Tuning a nanobody against an acidic haloarchaeal protein

The target is a DUF7344 domain-containing protein from Halobacteria, salt-loving microbes whose proteins are typically rich in acidic residues. The binder is a nanobody, a single antibody domain that reaches its target mainly through three loops, CDR1, CDR2 and CDR3. Both chains are numbered sequentially from their first residue.

Target sequence: MVALKTVFELLENERRRYALYYLYERDGPVPIEDVVETVERWETDGDGRVLDDGSFEEIALELQHRHLPRSAEVEFVQYDPSQNVVQINGSPPEFDAFVTIAKLLESPDD

Starting nanobody: QVQLVESGGGLVQVGGSLRLSCVVSGSTISRALLGWYRQAPGKRREMVADILSRGDTYYAGSVKGRFTISRDNAKKTSYLQMNNVKPEDTGVYYCRLLRRRTYWGQGTQVTVSS

Everything here is computed, not measured: the structures are models, and the binding effects are predictions scored from those modelled interfaces.

In the starting model, the nanobody sat on a helical, acid-rich face of the target. From CDR1, R31 paired with the target's D53, and L33 packed on A60 and L61. In CDR2, L52 lay against E57, E58 and L61, S53 hydrogen-bonded to E57, R54 paired with E58, and Y58 packed on L61 and H65. CDR3 brought several arginines, with R96 hydrogen-bonding to Q64 and N84 and R100 pairing with E40 and D53, while T102 hydrogen-bonded to E33 and N84. The framework helped too, through R44 to D80 and M47 against H65. Each trial below made one change to the parent sequence, the best design at that point.

Trial 1. In silico, Y58L should lower affinity for the target. Residue 58 is at the end of CDR2, where the parent's tyrosine packed on the target's L61 and H65. Leucine is also greasy but has no aromatic ring or hydroxyl. The model gave no reliable placement for the variant, so its contacts cannot say why the prediction fell. The parent sequence stayed as it was.

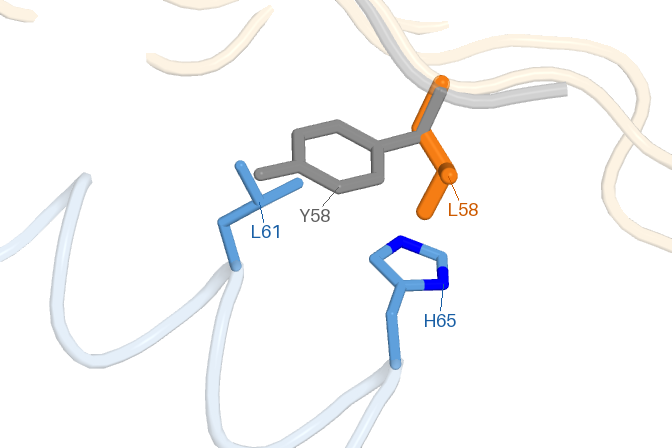
Close-up of Y58L, with the old side chain in gray, the new one in orange and the target's L61 and H65 in blue. The close-ups each come from a single predicted structure, whose polar contacts are dashed; the text follows the consensus of the predictions, so the two can differ.

Trial 2. All told, the L52R variant was predicted to bind the target more weakly. L52 is a CDR2 residue, and in the parent it packed on E57, E58 and L61 of the target. Arginine might seem welcome beside two glutamates, but it gives up a compact nonpolar side chain that suited L61. That loss is a likely reason for the drop, though the variant's own pose was too uncertain to show it. The change was not kept.

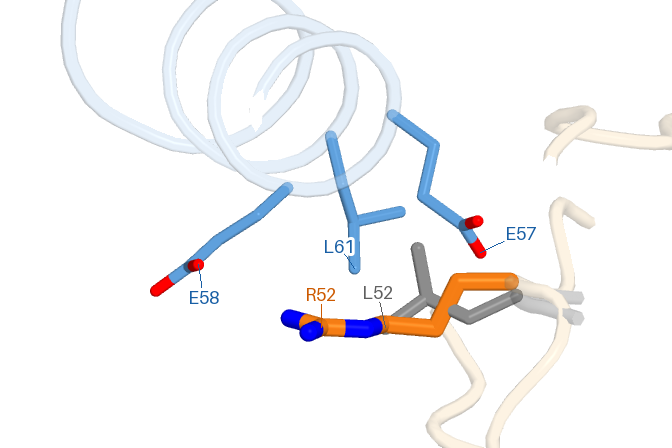
Close-up of L52R beside the target's E57, E58 and L61.

Trial 3. Binding by the L98R variant was predicted to trail that of the parent sequence by a wide margin. L98 sits in the middle of CDR3, where it made only light contact with the target's E33, F56, A60 and Q64. Arginine put a long, charged chain in place of a nonpolar one. The probable problem is charge placed near the greasy F56 and A60, although no dependable pose emerged to confirm it. The parent sequence was retained.

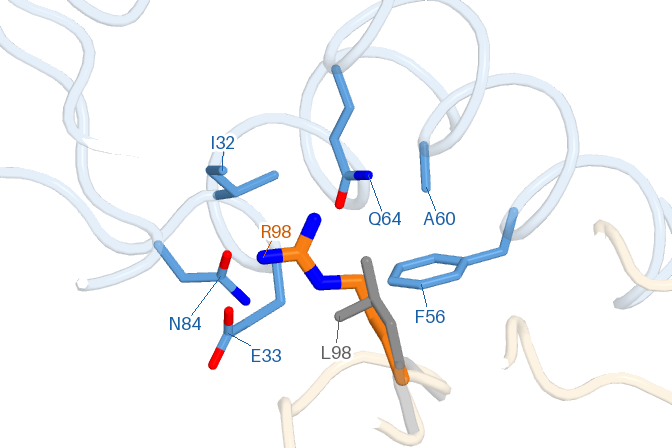
Close-up of L98R, laid onto the earlier design's pose, with the target's I32, E33, F56, A60, Q64 and N84.

Trial 4. S53K on the target: probable impairment, and a large one. In the parent, this small CDR2 serine hydrogen-bonded to the target's E57 through both its backbone and its side chain. Lysine carries a positive charge that could in principle attract E57, yet it is far bulkier than serine. Crowding at a close contact is a reasonable suspicion, but the modelled pose was too unsure to test it. The serine stayed.

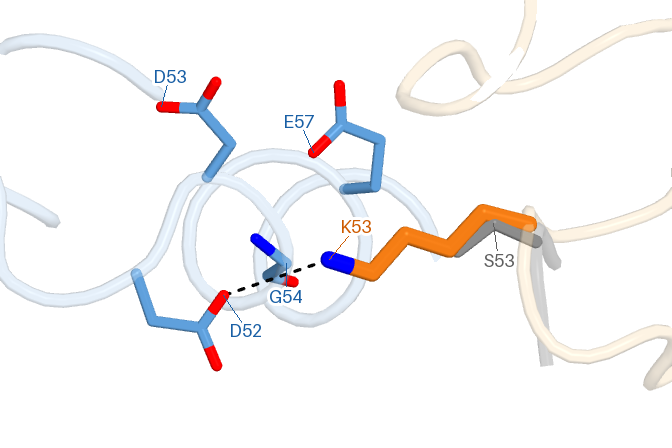
Close-up of S53K near the target's D52, D53, G54 and E57.

Trial 5. Given R31S, the model would expect binding that is essentially unaltered. R31, in CDR1, had packed on the target's D53 and formed a salt bridge with it. The shorter, uncharged serine only grazed D53 and E57. Next door, the backbone of the binder's A32 picked up a hydrogen bond to E57, which may have offset the lost charge pairing. With no predicted gain, the change was not carried forward.

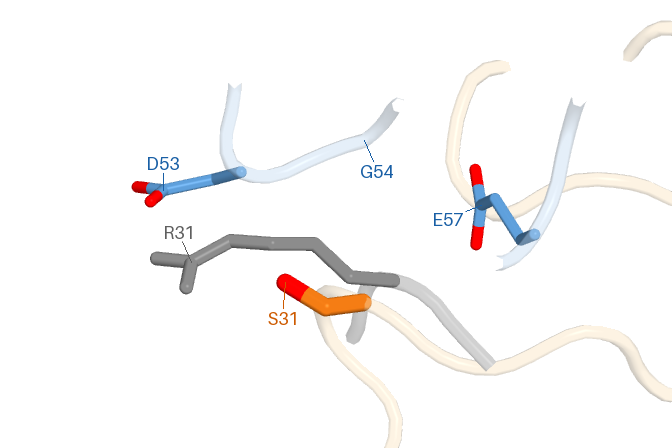
Close-up of R31S with the target's D53, G54 and E57.

Trial 6. In silico, Y58F should not alter affinity for the target. This returned to the end of CDR2 and removed only the tyrosine's hydroxyl, keeping the ring. Phenylalanine still packed on the target's L61 but lost its contact with H65. The even result suggests that the hydroxyl contributed little here. The parent sequence kept its tyrosine.

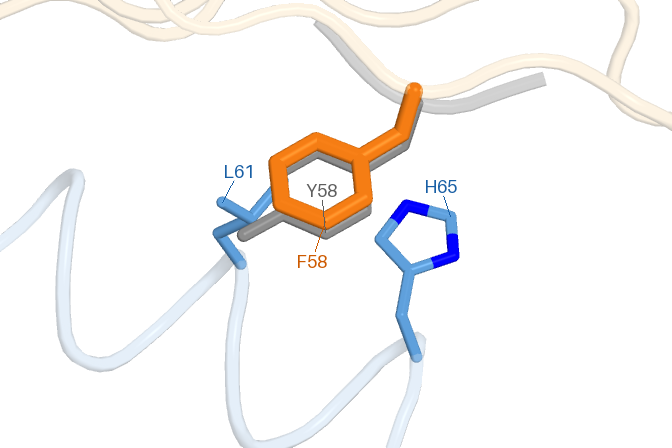
Close-up of Y58F against the target's L61 and H65.

Trial 7. All told, the R96K variant was predicted to bind the target more weakly. R96 opens CDR3, and in the parent it hydrogen-bonded to two uncharged polar residues of the target, Q64 and N84. Lysine keeps the positive charge but has fewer groups for hydrogen bonding, so it is probably less able to serve both partners at once. The model could not place it with confidence, which leaves that an inference. The arginine was kept.

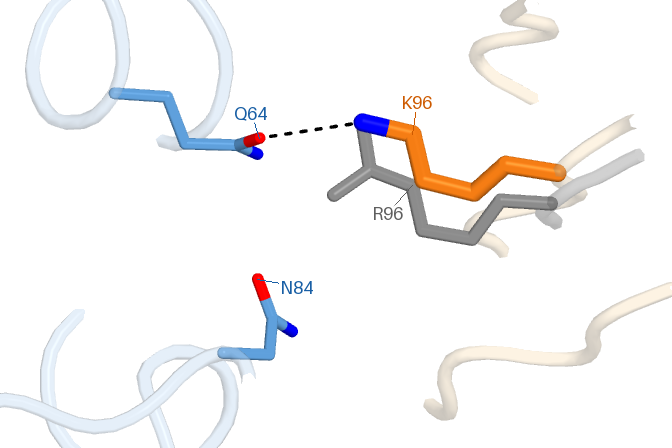
Close-up of R96K with the target's Q64 and N84.

Trial 8. Binding by the T102I variant was predicted to surpass that of the parent sequence. T102 lies late in CDR3, where its backbone hydrogen-bonded to the target's E33 and its side chain to E33 and N84. Isoleucine gave up those hydrogen bonds and instead packed on I32, E33 and N84. Its larger nonpolar surface, now resting against I32, is the likeliest source of the gain. Elsewhere, A32 gained a backbone hydrogen bond to E57, while Y58 lost its packing on L61. T102I became part of the new parent sequence.

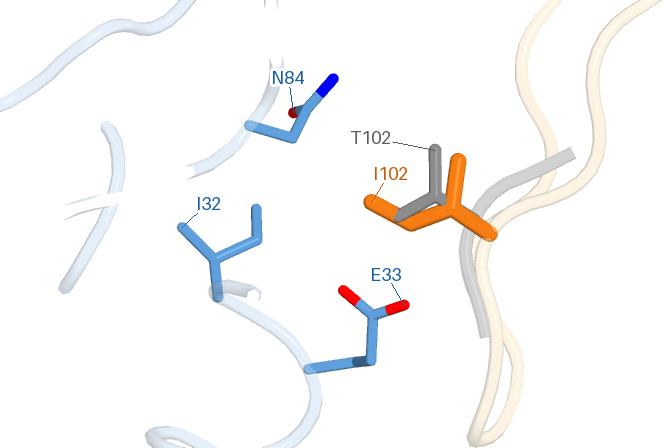
Close-up of T102I with the target's I32, E33 and N84.

Trial 9. R100Y on the target: probable wash. In the new parent, the CDR3 residue R100 made a salt bridge with the target's E40 and packed on F56. Tyrosine answered with a hydrogen bond to E40 and packing on E37, E40 and F56, while the binder's L98 began to pack on E33. An aromatic ring and a hydroxyl plausibly made up for the missing charge. The arginine remained in the parent sequence.

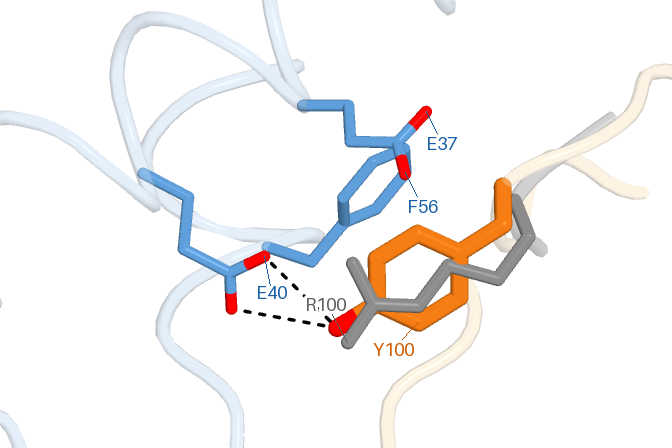
Close-up of R100Y with the target's E37, E40 and F56.

Trial 10. Given T57A, the model would expect binding that is improved. T57 is in CDR2 but made no steady contact with the target, and neither did the alanine that replaced it. The one recorded shift was in its neighbor Y58, which regained packing on the target's L61. That is a thin explanation, since the previous improvement had come while the same contact was being lost. The contacts do not really account for this gain. T57A joined T102I in the parent sequence.

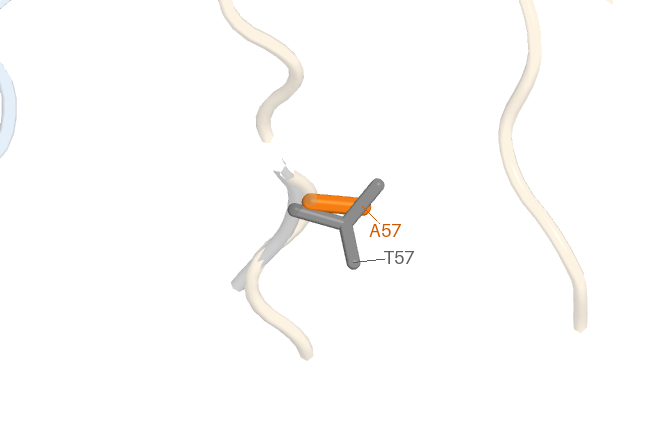
Close-up of T57A, with no target residue near enough to be drawn.

Trial 11. In silico, R31E should not alter affinity for the target. In the current parent, the CDR1 arginine packed on the target's D53 and G54 and paired with D53's charge. Glutamate reversed that charge and left two acids close together, and Y58 also lost its packing on L61. Repulsion would normally be expected to cost something, yet the prediction held level. Taken with R31S, this implies that the D53 pairing carried little weight. The parent sequence did not change.

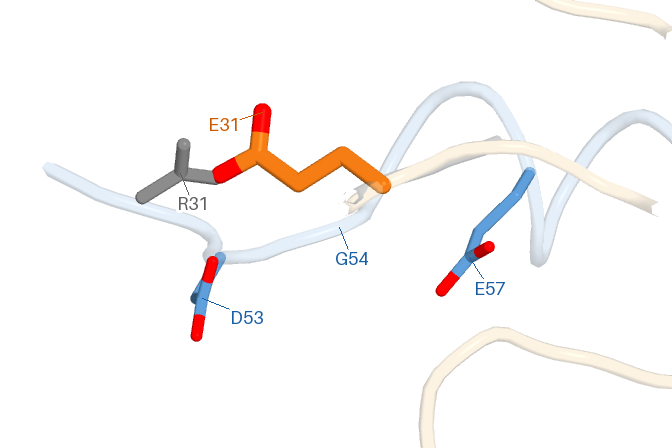
Close-up of R31E with the target's D53, G54 and E57.

Trial 12. All told, the L98V variant was predicted to bind the target much more weakly. In this parent, L98 in CDR3 packed on the target's F56 and A60. Valine is nonpolar too, but smaller, and it kept only the F56 contact. Losses appeared further away as well: R31's salt bridge with D53, L33's packing on A60 and R44's packing on S82. Too little side chain to fill the space is a fair inference. Leucine stayed in place.

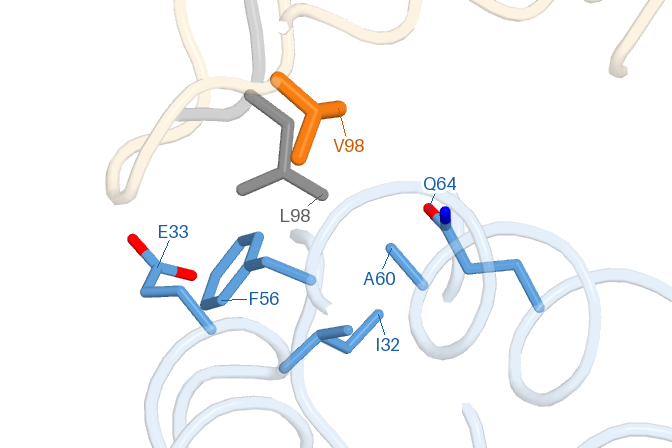
Close-up of L98V with the target's I32, E33, F56, A60 and Q64.

Trial 13. Binding by the Y58I variant was predicted to resemble that of the parent sequence. Isoleucine replaced the CDR2 tyrosine and still packed on both of its target partners, L61 and H65. Retained nonpolar contact probably explains the level result. It sits oddly beside the weaker prediction for Y58L, but that change was made in an earlier parent and had no reliable pose, so the two are hard to compare. The tyrosine was kept.

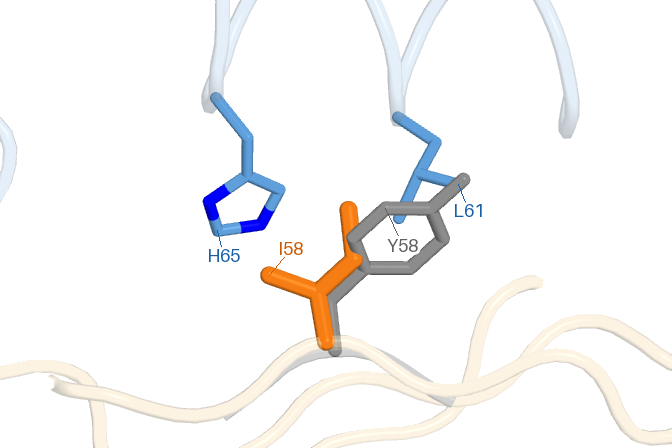
Close-up of Y58I with the target's L61 and H65.

Trial 14. L98F on the target: probable improvement. Where the CDR3 leucine had packed on F56 and A60, phenylalanine packed on I32, E33, V36, F56, A60 and Q64 of the target. The backbone of the binder's I102 also gained a hydrogen bond to E33. A larger, fully nonpolar aromatic side chain probably filled this mostly greasy patch better. L98F entered the parent sequence alongside T102I and T57A.

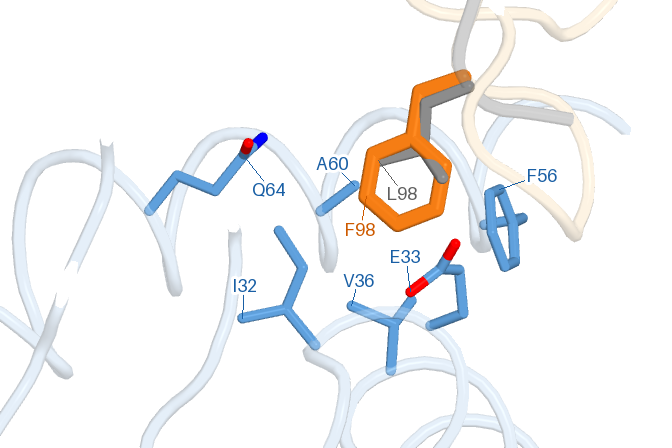
Close-up of L98F with the target's I32, E33, V36, F56, A60 and Q64.

Trial 15. Given F98S, the model would expect binding that is greatly diminished. The change removed the phenylalanine that had just packed on six target residues, from I32 to Q64, and left a small polar side chain in CDR3. Serine has neither the size nor the greasy surface to replace it, which likely explains the fall. No trustworthy pose was found for the variant. Phenylalanine stayed.

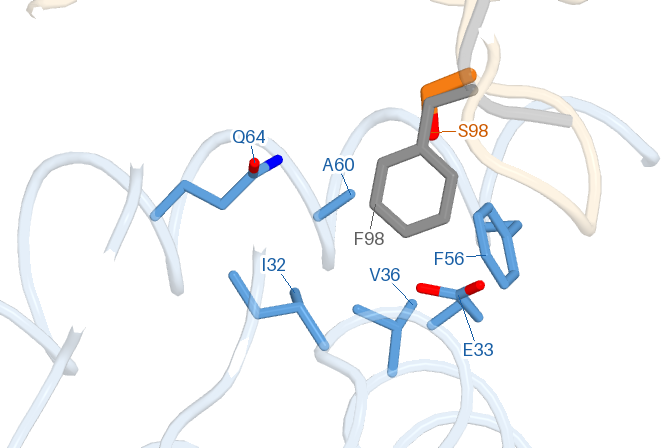
Close-up of F98S with the target's I32, E33, V36, F56, A60 and Q64.

Trial 16. In silico, R99K should not alter affinity for the target. By this stage, the CDR3 residue R99 made only slight contact with the target's F56, and lysine did the same. Nearby, the binder's R101 began to pack on E33. Swapping one positive side chain for another at a lightly used position would be expected to matter little. The parent sequence kept its arginine.

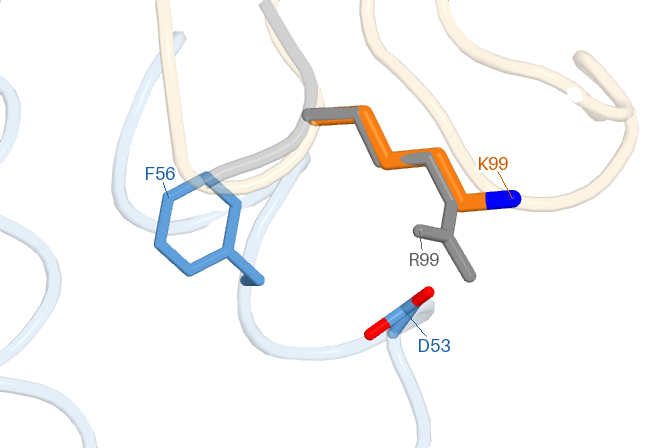
Close-up of R99K with the target's D53 and F56.

Trial 17. All told, the F98Y variant was predicted to bind the target much more weakly. Tyrosine differs from phenylalanine by a single hydroxyl, and in CDR3 it still packed on E33, V36, F56, A60 and Q64, losing only I32. Other contacts slipped: L33 from A60, R44 from S82 and L52 from E58. The added polar group probably suited the nonpolar surroundings poorly. The phenylalanine was kept.

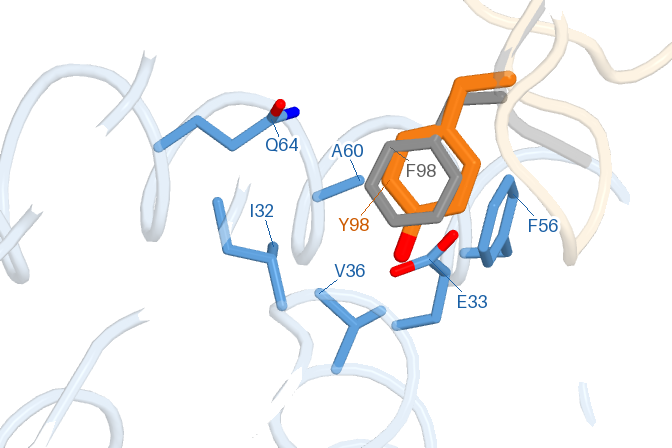
Close-up of F98Y with the target's I32, E33, V36, F56, A60 and Q64.

The overall best design was therefore the parent sequence reached with L98F, which combined T102I, T57A and L98F. Its predicted binding was far stronger than that of the starting nanobody, and its modelled interface was confident.

Final nanobody: QVQLVESGGGLVQVGGSLRLSCVVSGSTISRALLGWYRQAPGKRREMVADILSRGDAYYAGSVKGRFTISRDNAKKTSYLQMNNVKPEDTGVYYCRLFRRRIYWGQGTQVTVSS

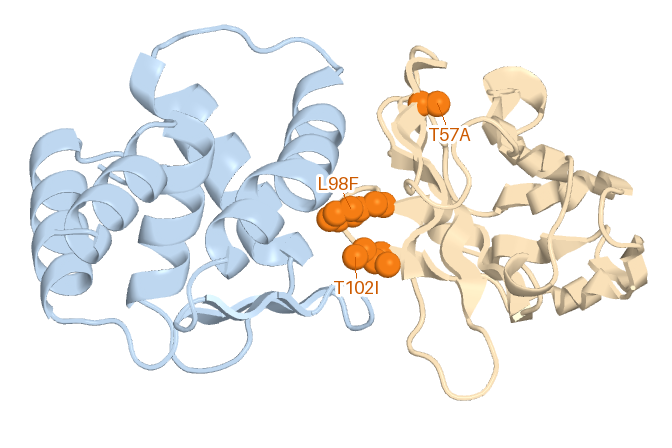
The whole final complex, with the target in pale blue, the binder in pale orange and the side chains that differ from the start as orange spheres.

What this target wants from a binder, as far as the predictions go, is a greasy center with well-placed polar contacts around it. CDR3 position 98 matters most clearly. It faces the target's I32, V36, F56 and A60, and the predictions favor a large, purely nonpolar aromatic there. Phenylalanine outdid leucine, while valine, serine, arginine and tyrosine all fared far worse, so small, charged or even slightly polar side chains are best avoided. At position 102, isoleucine against I32 was favored over threonine.

Around that center, the predictions favor keeping L52 nonpolar beside L61, S53 small beside E57, and R96 as arginine for Q64 and N84, since lysine did not substitute well. Each of these rests on a single alternative.

The target's many acids do not make every positive charge valuable. Position 31 tolerated serine and even glutamate opposite D53, R100 could become tyrosine near E40, and R99 could become lysine. Position 58 accepted phenylalanine or isoleucine, with leucine a doubtful choice. T57A was favored for reasons the contacts leave unclear. R44, M47, D50 and R54 also touch the target in the final model, at D80 and S82, H65, H65 and E58 respectively, but they were never varied, so their importance remains open.